# Minibinder variants against a Chlorobiaceae NlpC/P60 family protein

The target was an NlpC/P60 family protein from Chlorobiaceae, or possibly one domain of it.

Target sequence: MALPVWVTSCRTLLLFTAAVWILFSSTGCQTLRRGSGYDQESKYSLKKRKSYISCIPDAGGLPVTRSLPLKVSERSLKHLFSSIEDHLGVRYRPGGTTPDGFDCSGFVQYLYKNNFRMLLPRTSGELAVLGTMVKKPQLQPGDLVFFSIDGNKIDHVGIYIGEKSFAHAATGGVKVNNIDEHYFFSRYACAARLITTD

Starting binder: MKVESDDDEDFFELGNFKLMFNKDEDNTILLRFKSDVRVIGKEGGFDKLSKDDLKKFRKKFDDDELRDEFDEFRDEFDDFKDESKQ

Folding the sequences together gives this model.
Amino acid sequence: MALPVWVTSCRTLLLFTAAVWILFSSTGCQTLRRGSGYDQESKYSLKKRKSYISCIPDAGGLPVTRSLPLKVSERSLKHLFSSIEDHLGVRYRPGGTTPDGFDCSGFVQYLYKNNFRMLLPRTSGELAVLGTMVKKPQLQPGDLVFFSIDGNKIDHVGIYIGEKSFAHAATGGVKVNNIDEHYFFSRYACAARLITTD
Amino acid sequence: MKVESDDDEDFFELGNFKLMFNKDEDNTILLRFKSDVRVIGKEGGFDKLSKDDLKKFRKKFDDDELRDEFDEFRDEFDDFKDESKQ
């Protein structure tokens, strides 16, 4: 005899019933709690979330949080372009964040800190989810352009400077390329707007 | 400036995974896990993206616990997508 009848009918039925109720209640309770009153309205609704960034105040002190895109002056934008030009040819260095050598996101990080006092995250992937997504035809100078060099992972970033051109720290150093060159066209992923002049 | 409403960016987030998209545009959809951000959809945009399209990225995660978390994210995506349609 495999099991006593009382054990099978009493304990097994209760365990199966309780397991079904517990799993359904636990899953349903979380989902129902989130879905029936809370989750259906707040979790699953399309809520637009603001992107935020830490900025250094003009007076110094601790960084303060600001929403993106950040409004900047036309003069600050012109200084960004002058700063890009001043850094053309700076060598590439993995992990580099200074004019002694840059990597792609370190170049963007440096320029945005020095020209806009914005403390950007370190990696191209983290940069790509900031601000407002921008379609390629709507690119404006200052926008960040992102590429997937290897596979589908975003692993390269540059700064759009107008006329289909972008500045970036490439393995050959800081340089300007056209987004429609075959190499960059085929690897283009997306763009993000972190600053605006309006 | 109208910052929080109506504009271009929508997302779906559960656990360590975040799906970023522009609902009104057919273009780029991003999947984020920490600093790992991937392009997962351009064709047809958000309306064409399914949990089966997300399944293709499961093998990019080398930890079984992380893969199980991603499967939960994918399962909740169907509910999110149904709610996002008006």

Nothing here was measured: every structure and every effect on binding is a computed prediction.

## Strands and flanking helices

In silico, round 1's F11E+L30V lowered affinity relative to the start. The binder's F11, in strand 1, had rested on target R49, and its L30, in strand 3, on target M133 and I154. The variant could not be placed reliably. Both swaps removed hydrophobic surface, so either could have been responsible.

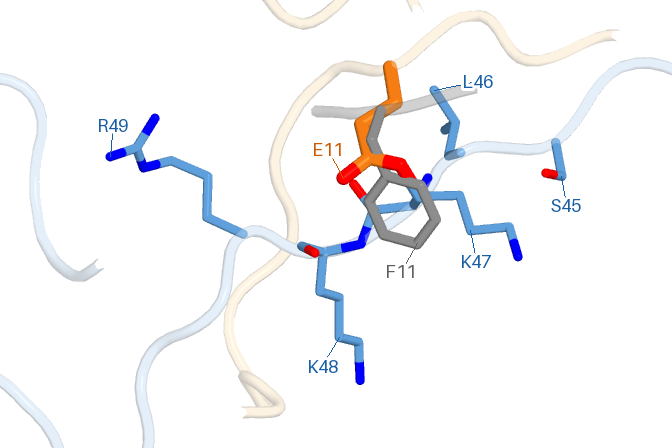
F11E beside target S45 to R49, with the old side chain gray, the new one orange and target residues blue. Throughout, dashed lines are the polar contacts of just the one model drawn; the text follows the consensus of the predictions, so the two can differ.

With E83R in round 2, the binder was predicted to grip more loosely than the start, still the current lead. E83, in binder helix 2, had hydrogen-bonded to the backbone of target Y44. No dependable pose emerged, but a positive charge may have suited this lysine-rich stretch poorly.

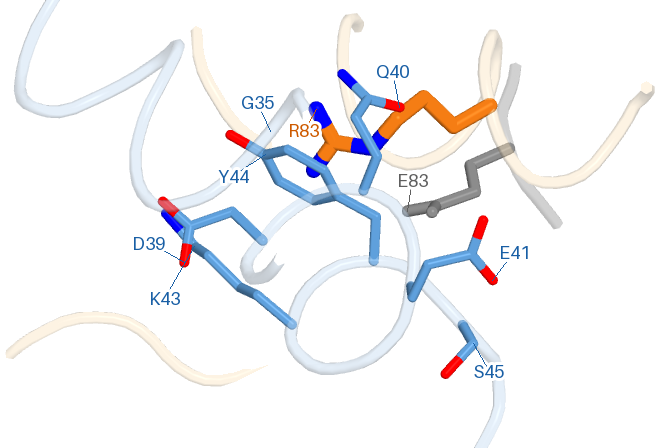
E83R overlaid on the earlier pose, near target E41, K43, Y44 and S45.

The short version for F57W in round 3: likely worse binding. F57, in binder helix 1, had only grazed target N152. The tryptophan variant had no clear placement, and so faint an original contact did not explain the loss.

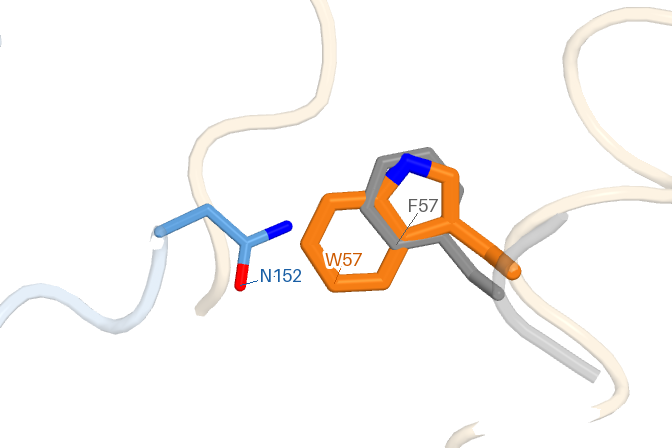
F57W overlaid on the earlier pose, near target N152.

In silico, round 4's G41K raised affinity, and the variant became the current lead. The glycine in binder strand 4 had made no lasting contact, whereas lysine lay against target A189 and hydrogen-bonded to its backbone, plausibly anchoring the strand. The binder also shifted, bringing its N22 onto target M133 and its F57 onto target N152, while giving up contacts with target L46, K48 and R49.

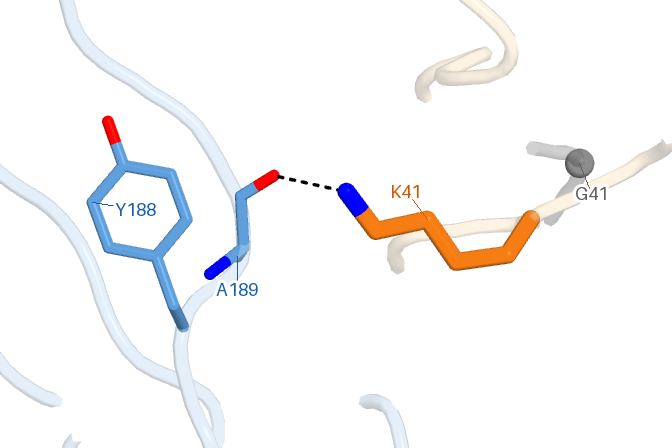
G41K with target Y188 and A189.

Once F11I was made in round 5, the modelled binder gripped more tightly than the current lead, and the swap was kept alongside G41K. Binder F11 had by then been leaning on target K47. Isoleucine touched both K47 and R49 and formed a backbone hydrogen bond with K47, while binder E13 gained one with target S45. Its branched side chain favors extended backbones, which may have helped strand 1 pair with the target's strand.

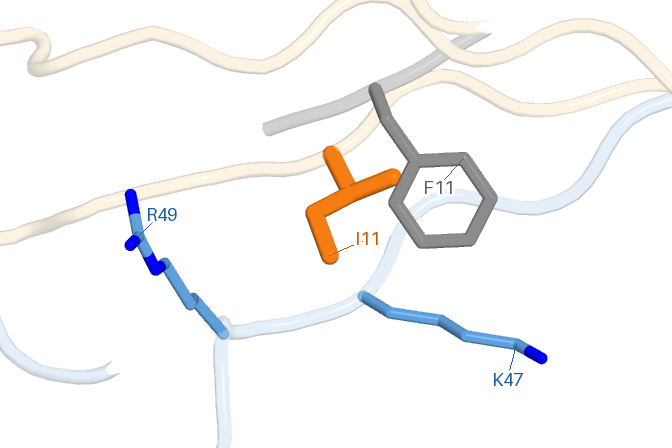
F11I with target K47 and R49.

## The hydrophobic patch and its borders

The short version for E4P+L30Y in round 6: likely much worse binding. Binder E4 had sat in a loop with no steady target partner, while L30 had nestled against target M133 and C190. The variant gave no trustworthy pose. Tyrosine may have crowded that patch, though an effect of the proline could not be excluded.

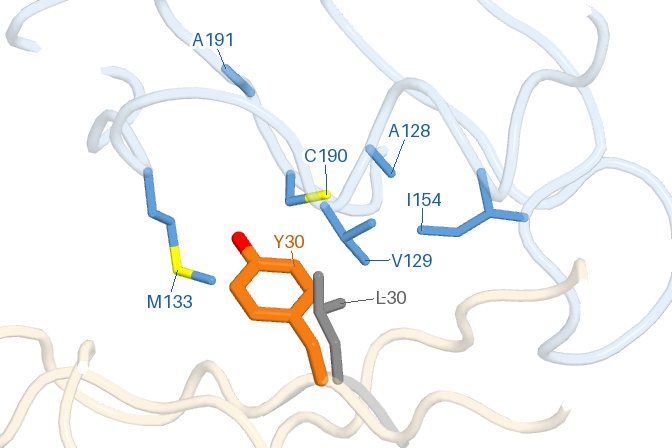
L30Y overlaid on the earlier pose, among target V129, M133, I154 and C190.

In silico, round 7's V39F lowered affinity sharply. V39, in binder strand 4, had shared a backbone hydrogen bond with target N152 and fitted against N152 and A189. No convincing complex was obtained, perhaps because a space suited to valine could not hold a ring.

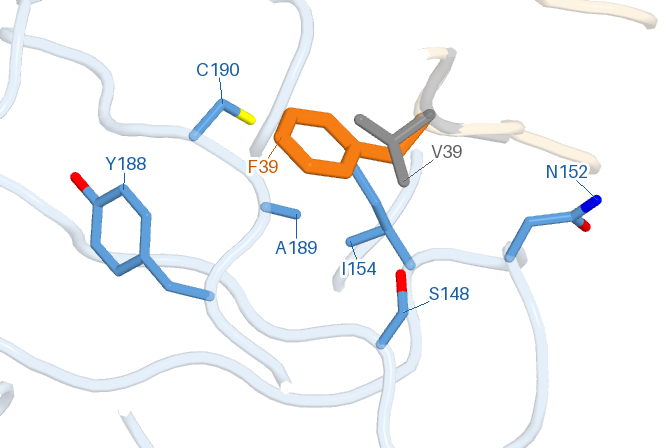
V39F overlaid on the earlier pose, among target S148, N152, I154 and A189.

With L30K in round 8, the binder was expected to grip far more loosely than the current lead. Leucine's contact with target M133 and C190 gave way to an uncertain pose. Burying a charge there would probably be costly, and this lone swap showed that binder position 30 was sensitive in its own right.

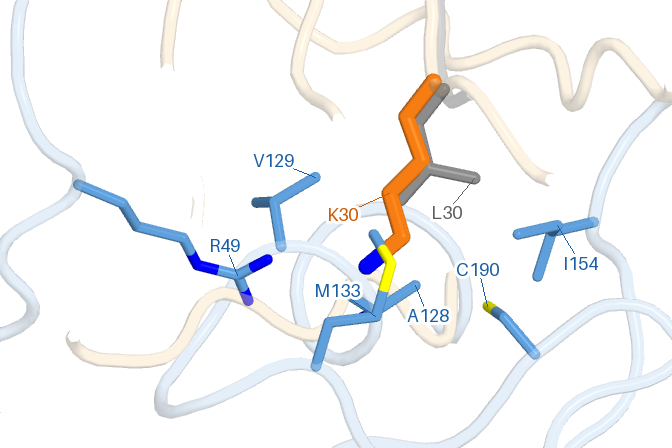
L30K overlaid on the earlier pose, among target V129, M133, I154 and C190.

The short version for D10Y+R38Y in round 9: likely better binding, so both swaps joined the current lead. In binder strand 1, D10 had only brushed target K47 and K48, whereas Y10 settled against L46 and K48. In strand 4, Y38 kept arginine's contact with target K153 but lost its hydrogen bond to N152, and binder D36 gained a salt bridge to K153. Aromatic rings can lie along the carbon chains of lysines, which might have helped at either site, but neither swap was tested alone.

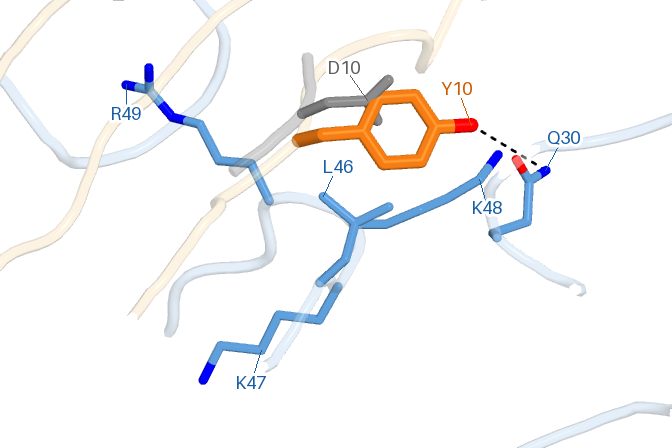
D10Y with target L46, K47, K48 and R49.

In silico, round 10's R32H+E76N lowered affinity relative to the new lead. In binder strand 3, histidine met target V129 as arginine had. In helix 2, E76 had skimmed target K43 and Y44, and N76 skimmed only K43. These small differences explained little, although binder L30 also came off target M133, which may have mattered.

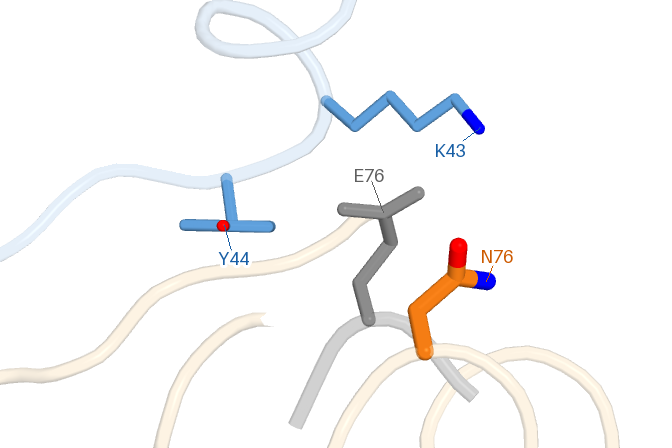
E76N with target K43 and Y44.

Once V37I was made in round 11, the predicted grip was looser than the current lead's. Like valine, this strand 4 isoleucine touched target G125, V129 and I154 and kept a backbone bond to I154. However, binder V39 lost its backbone bond to target N152, and binder R32 left target V129. Despite new contacts elsewhere, the extra carbon may have unsettled its neighbors.

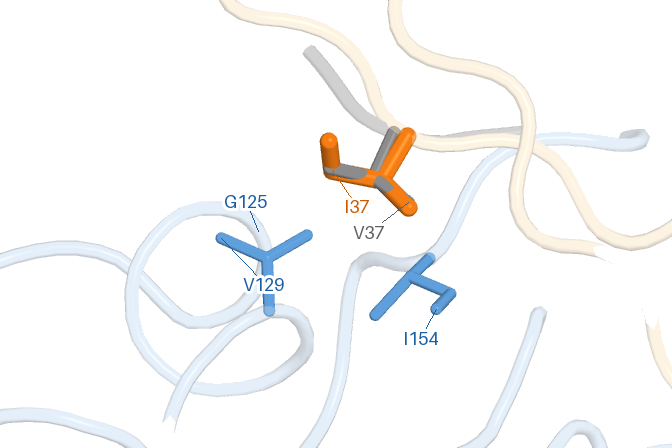
V37I with target G125, V129 and I154.

The short version for V37F in round 12: likely much worse binding. The backbone bond to target I154 survived, but the ring lay on target G125, E126 and V129 and no longer nestled against I154. With isoleucine harmful and phenylalanine more so, binder position 37 appeared to have a tight size limit.

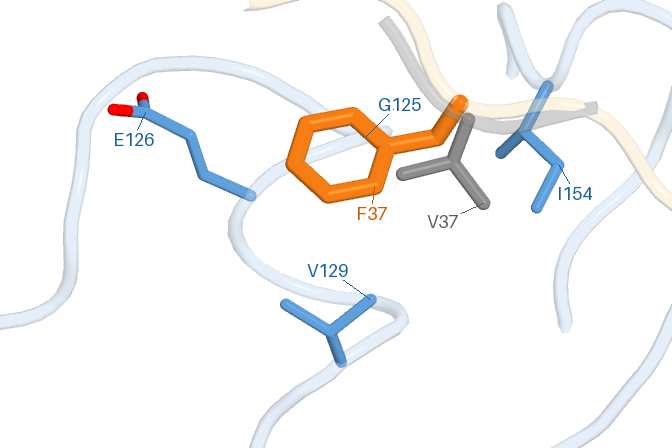
V37F with target G125, E126, V129 and I154.

## Strand 1 and the aromatic contacts

In silico, round 13's E9Y lowered affinity. Binder E9 had held target R49 through a salt bridge and a backbone hydrogen bond, touched T132 and M133, and bonded to the M133 backbone. Tyrosine retained only the packing against M133, and the binder shifted. The carboxylate seemed to tie two target segments together in a way the neutral ring could not.

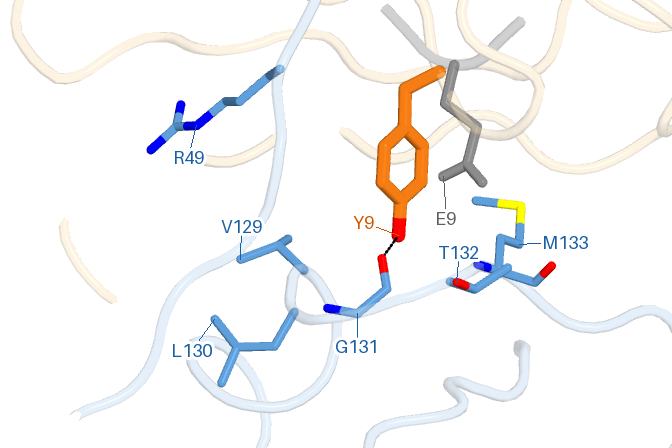
E9Y with target R49, T132 and M133.

With F12T+R32F in round 14, the modelled binder held on more loosely than the current lead. Binder F12 had rested on target Y44, and binder R32 on target V129. Their replacements hardly reached those partners, and the pose moved. Either loss could have contributed, and new contacts from binder F73 and E76 to Y44 evidently did not compensate.

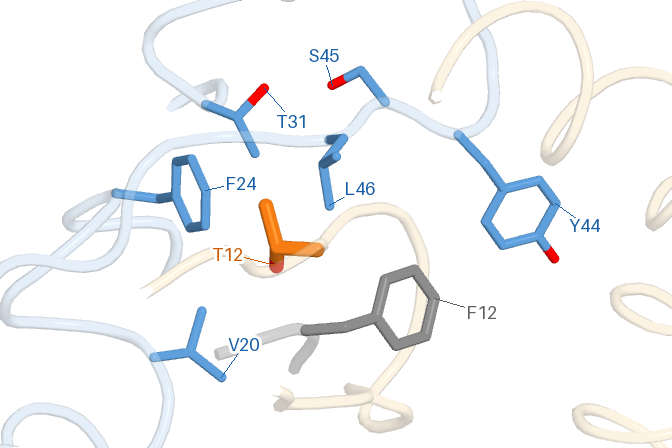
F12T with target Y44, S45 and L46.

The short version for K2E+F12S in round 15: likely worse binding. Binder position 2, in a loop, had no stable target contact before or after. Serine gave up F12's contact with target Y44 and only grazed S45 and L46. The missing ring was a plausible cause, as in round 14, though position 12 was never changed alone.

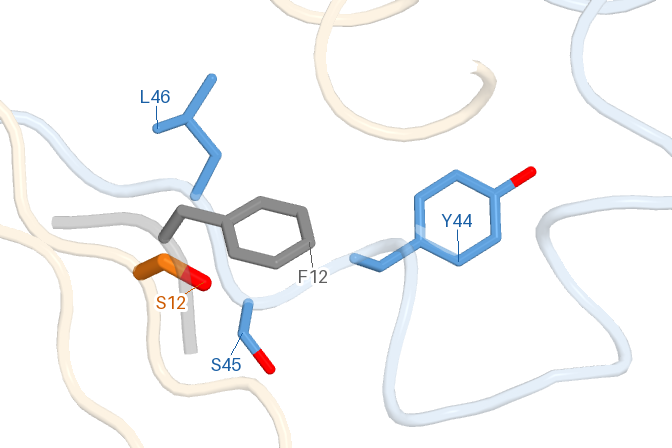
F12S with target Y44, S45 and L46.

In silico, round 16's E13D lowered affinity. This strand 1 residue kept its backbone bond with target S45 but lost its salt bridge to target K47. Aspartate carries the same charge on a chain one carbon shorter, so reach was the probable issue.

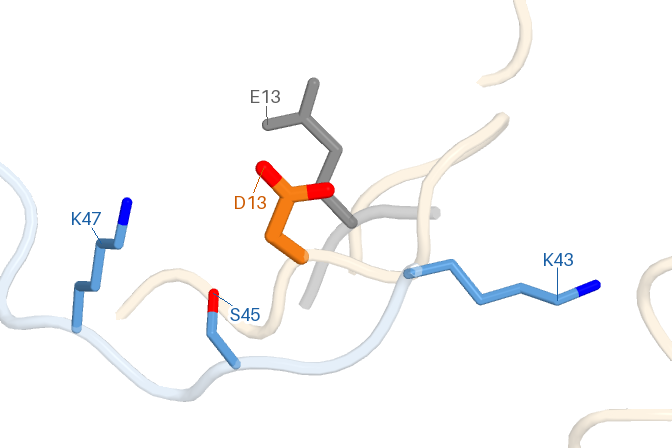
E13D with target K43, S45 and K47.

Once F21V+Y38N was made in round 17, the binder was predicted to grip far more loosely than the current lead. F21, in binder strand 2, had covered target L46, and binder Y38 had lain along target K153. The variant could not be positioned with confidence. Removing both rings probably cost packing on both sides of the interface, but their shares could not be separated.

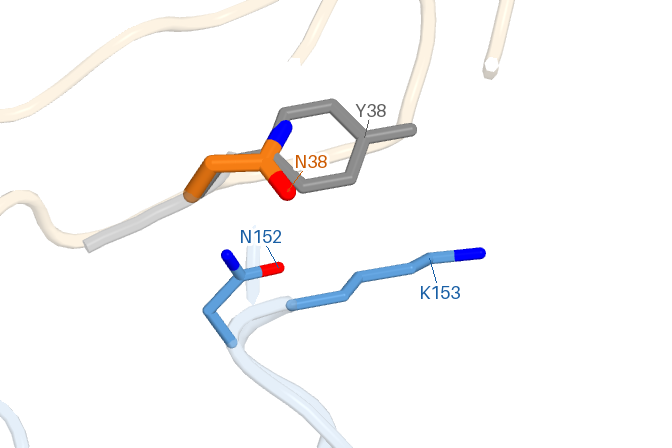
Y38N overlaid on the earlier pose, near target N152 and K153.

## The interface as a whole

The best design came from round 9 and carried D10Y+F11I+R38Y+G41K. Its predicted binding was far better than the start's.

Final binder: MKVESDDDEYIFELGNFKLMFNKDEDNTILLRFKSDVYVIKKEGGFDKLSKDDLKKFRKKFDDDELRDEFDEFRDEFDDFKDESKQ

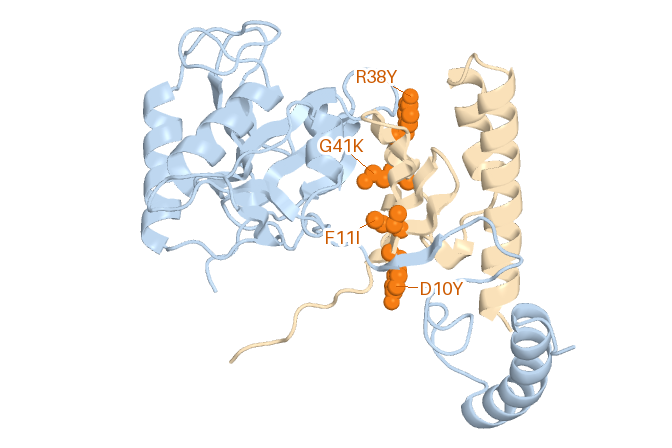
The final complex, with the target pale blue, the binder pale orange and side chains that differ from the start as orange spheres.

The predictions favored a binder that paired backbones with two target segments: strand 1 along target S45 to R49, and strand 4 along target N152 to I154. In strand 1, they favored glutamates at 9 and 13 to reach target R49 and K47, isoleucine at 11, and probably a ring at 12 against target Y44. Binder tyrosines at 10 and 38, beside target K48 and K153, were favored as a pair, and binder F21 on target L46 seemed worth keeping.

Around target V129, M133, I154, A189 and C190, the preference was for modest aliphatic side chains, namely binder L30, V37 and V39, with K41 reaching the target's A189 backbone. Binder F57 and E83 were both preferred to the replacements tried. The predictions argued most strongly against rings at binder 37 or 39 and a positive charge at 30, and also against shortening or removing the acidic side chains at 9 and 13.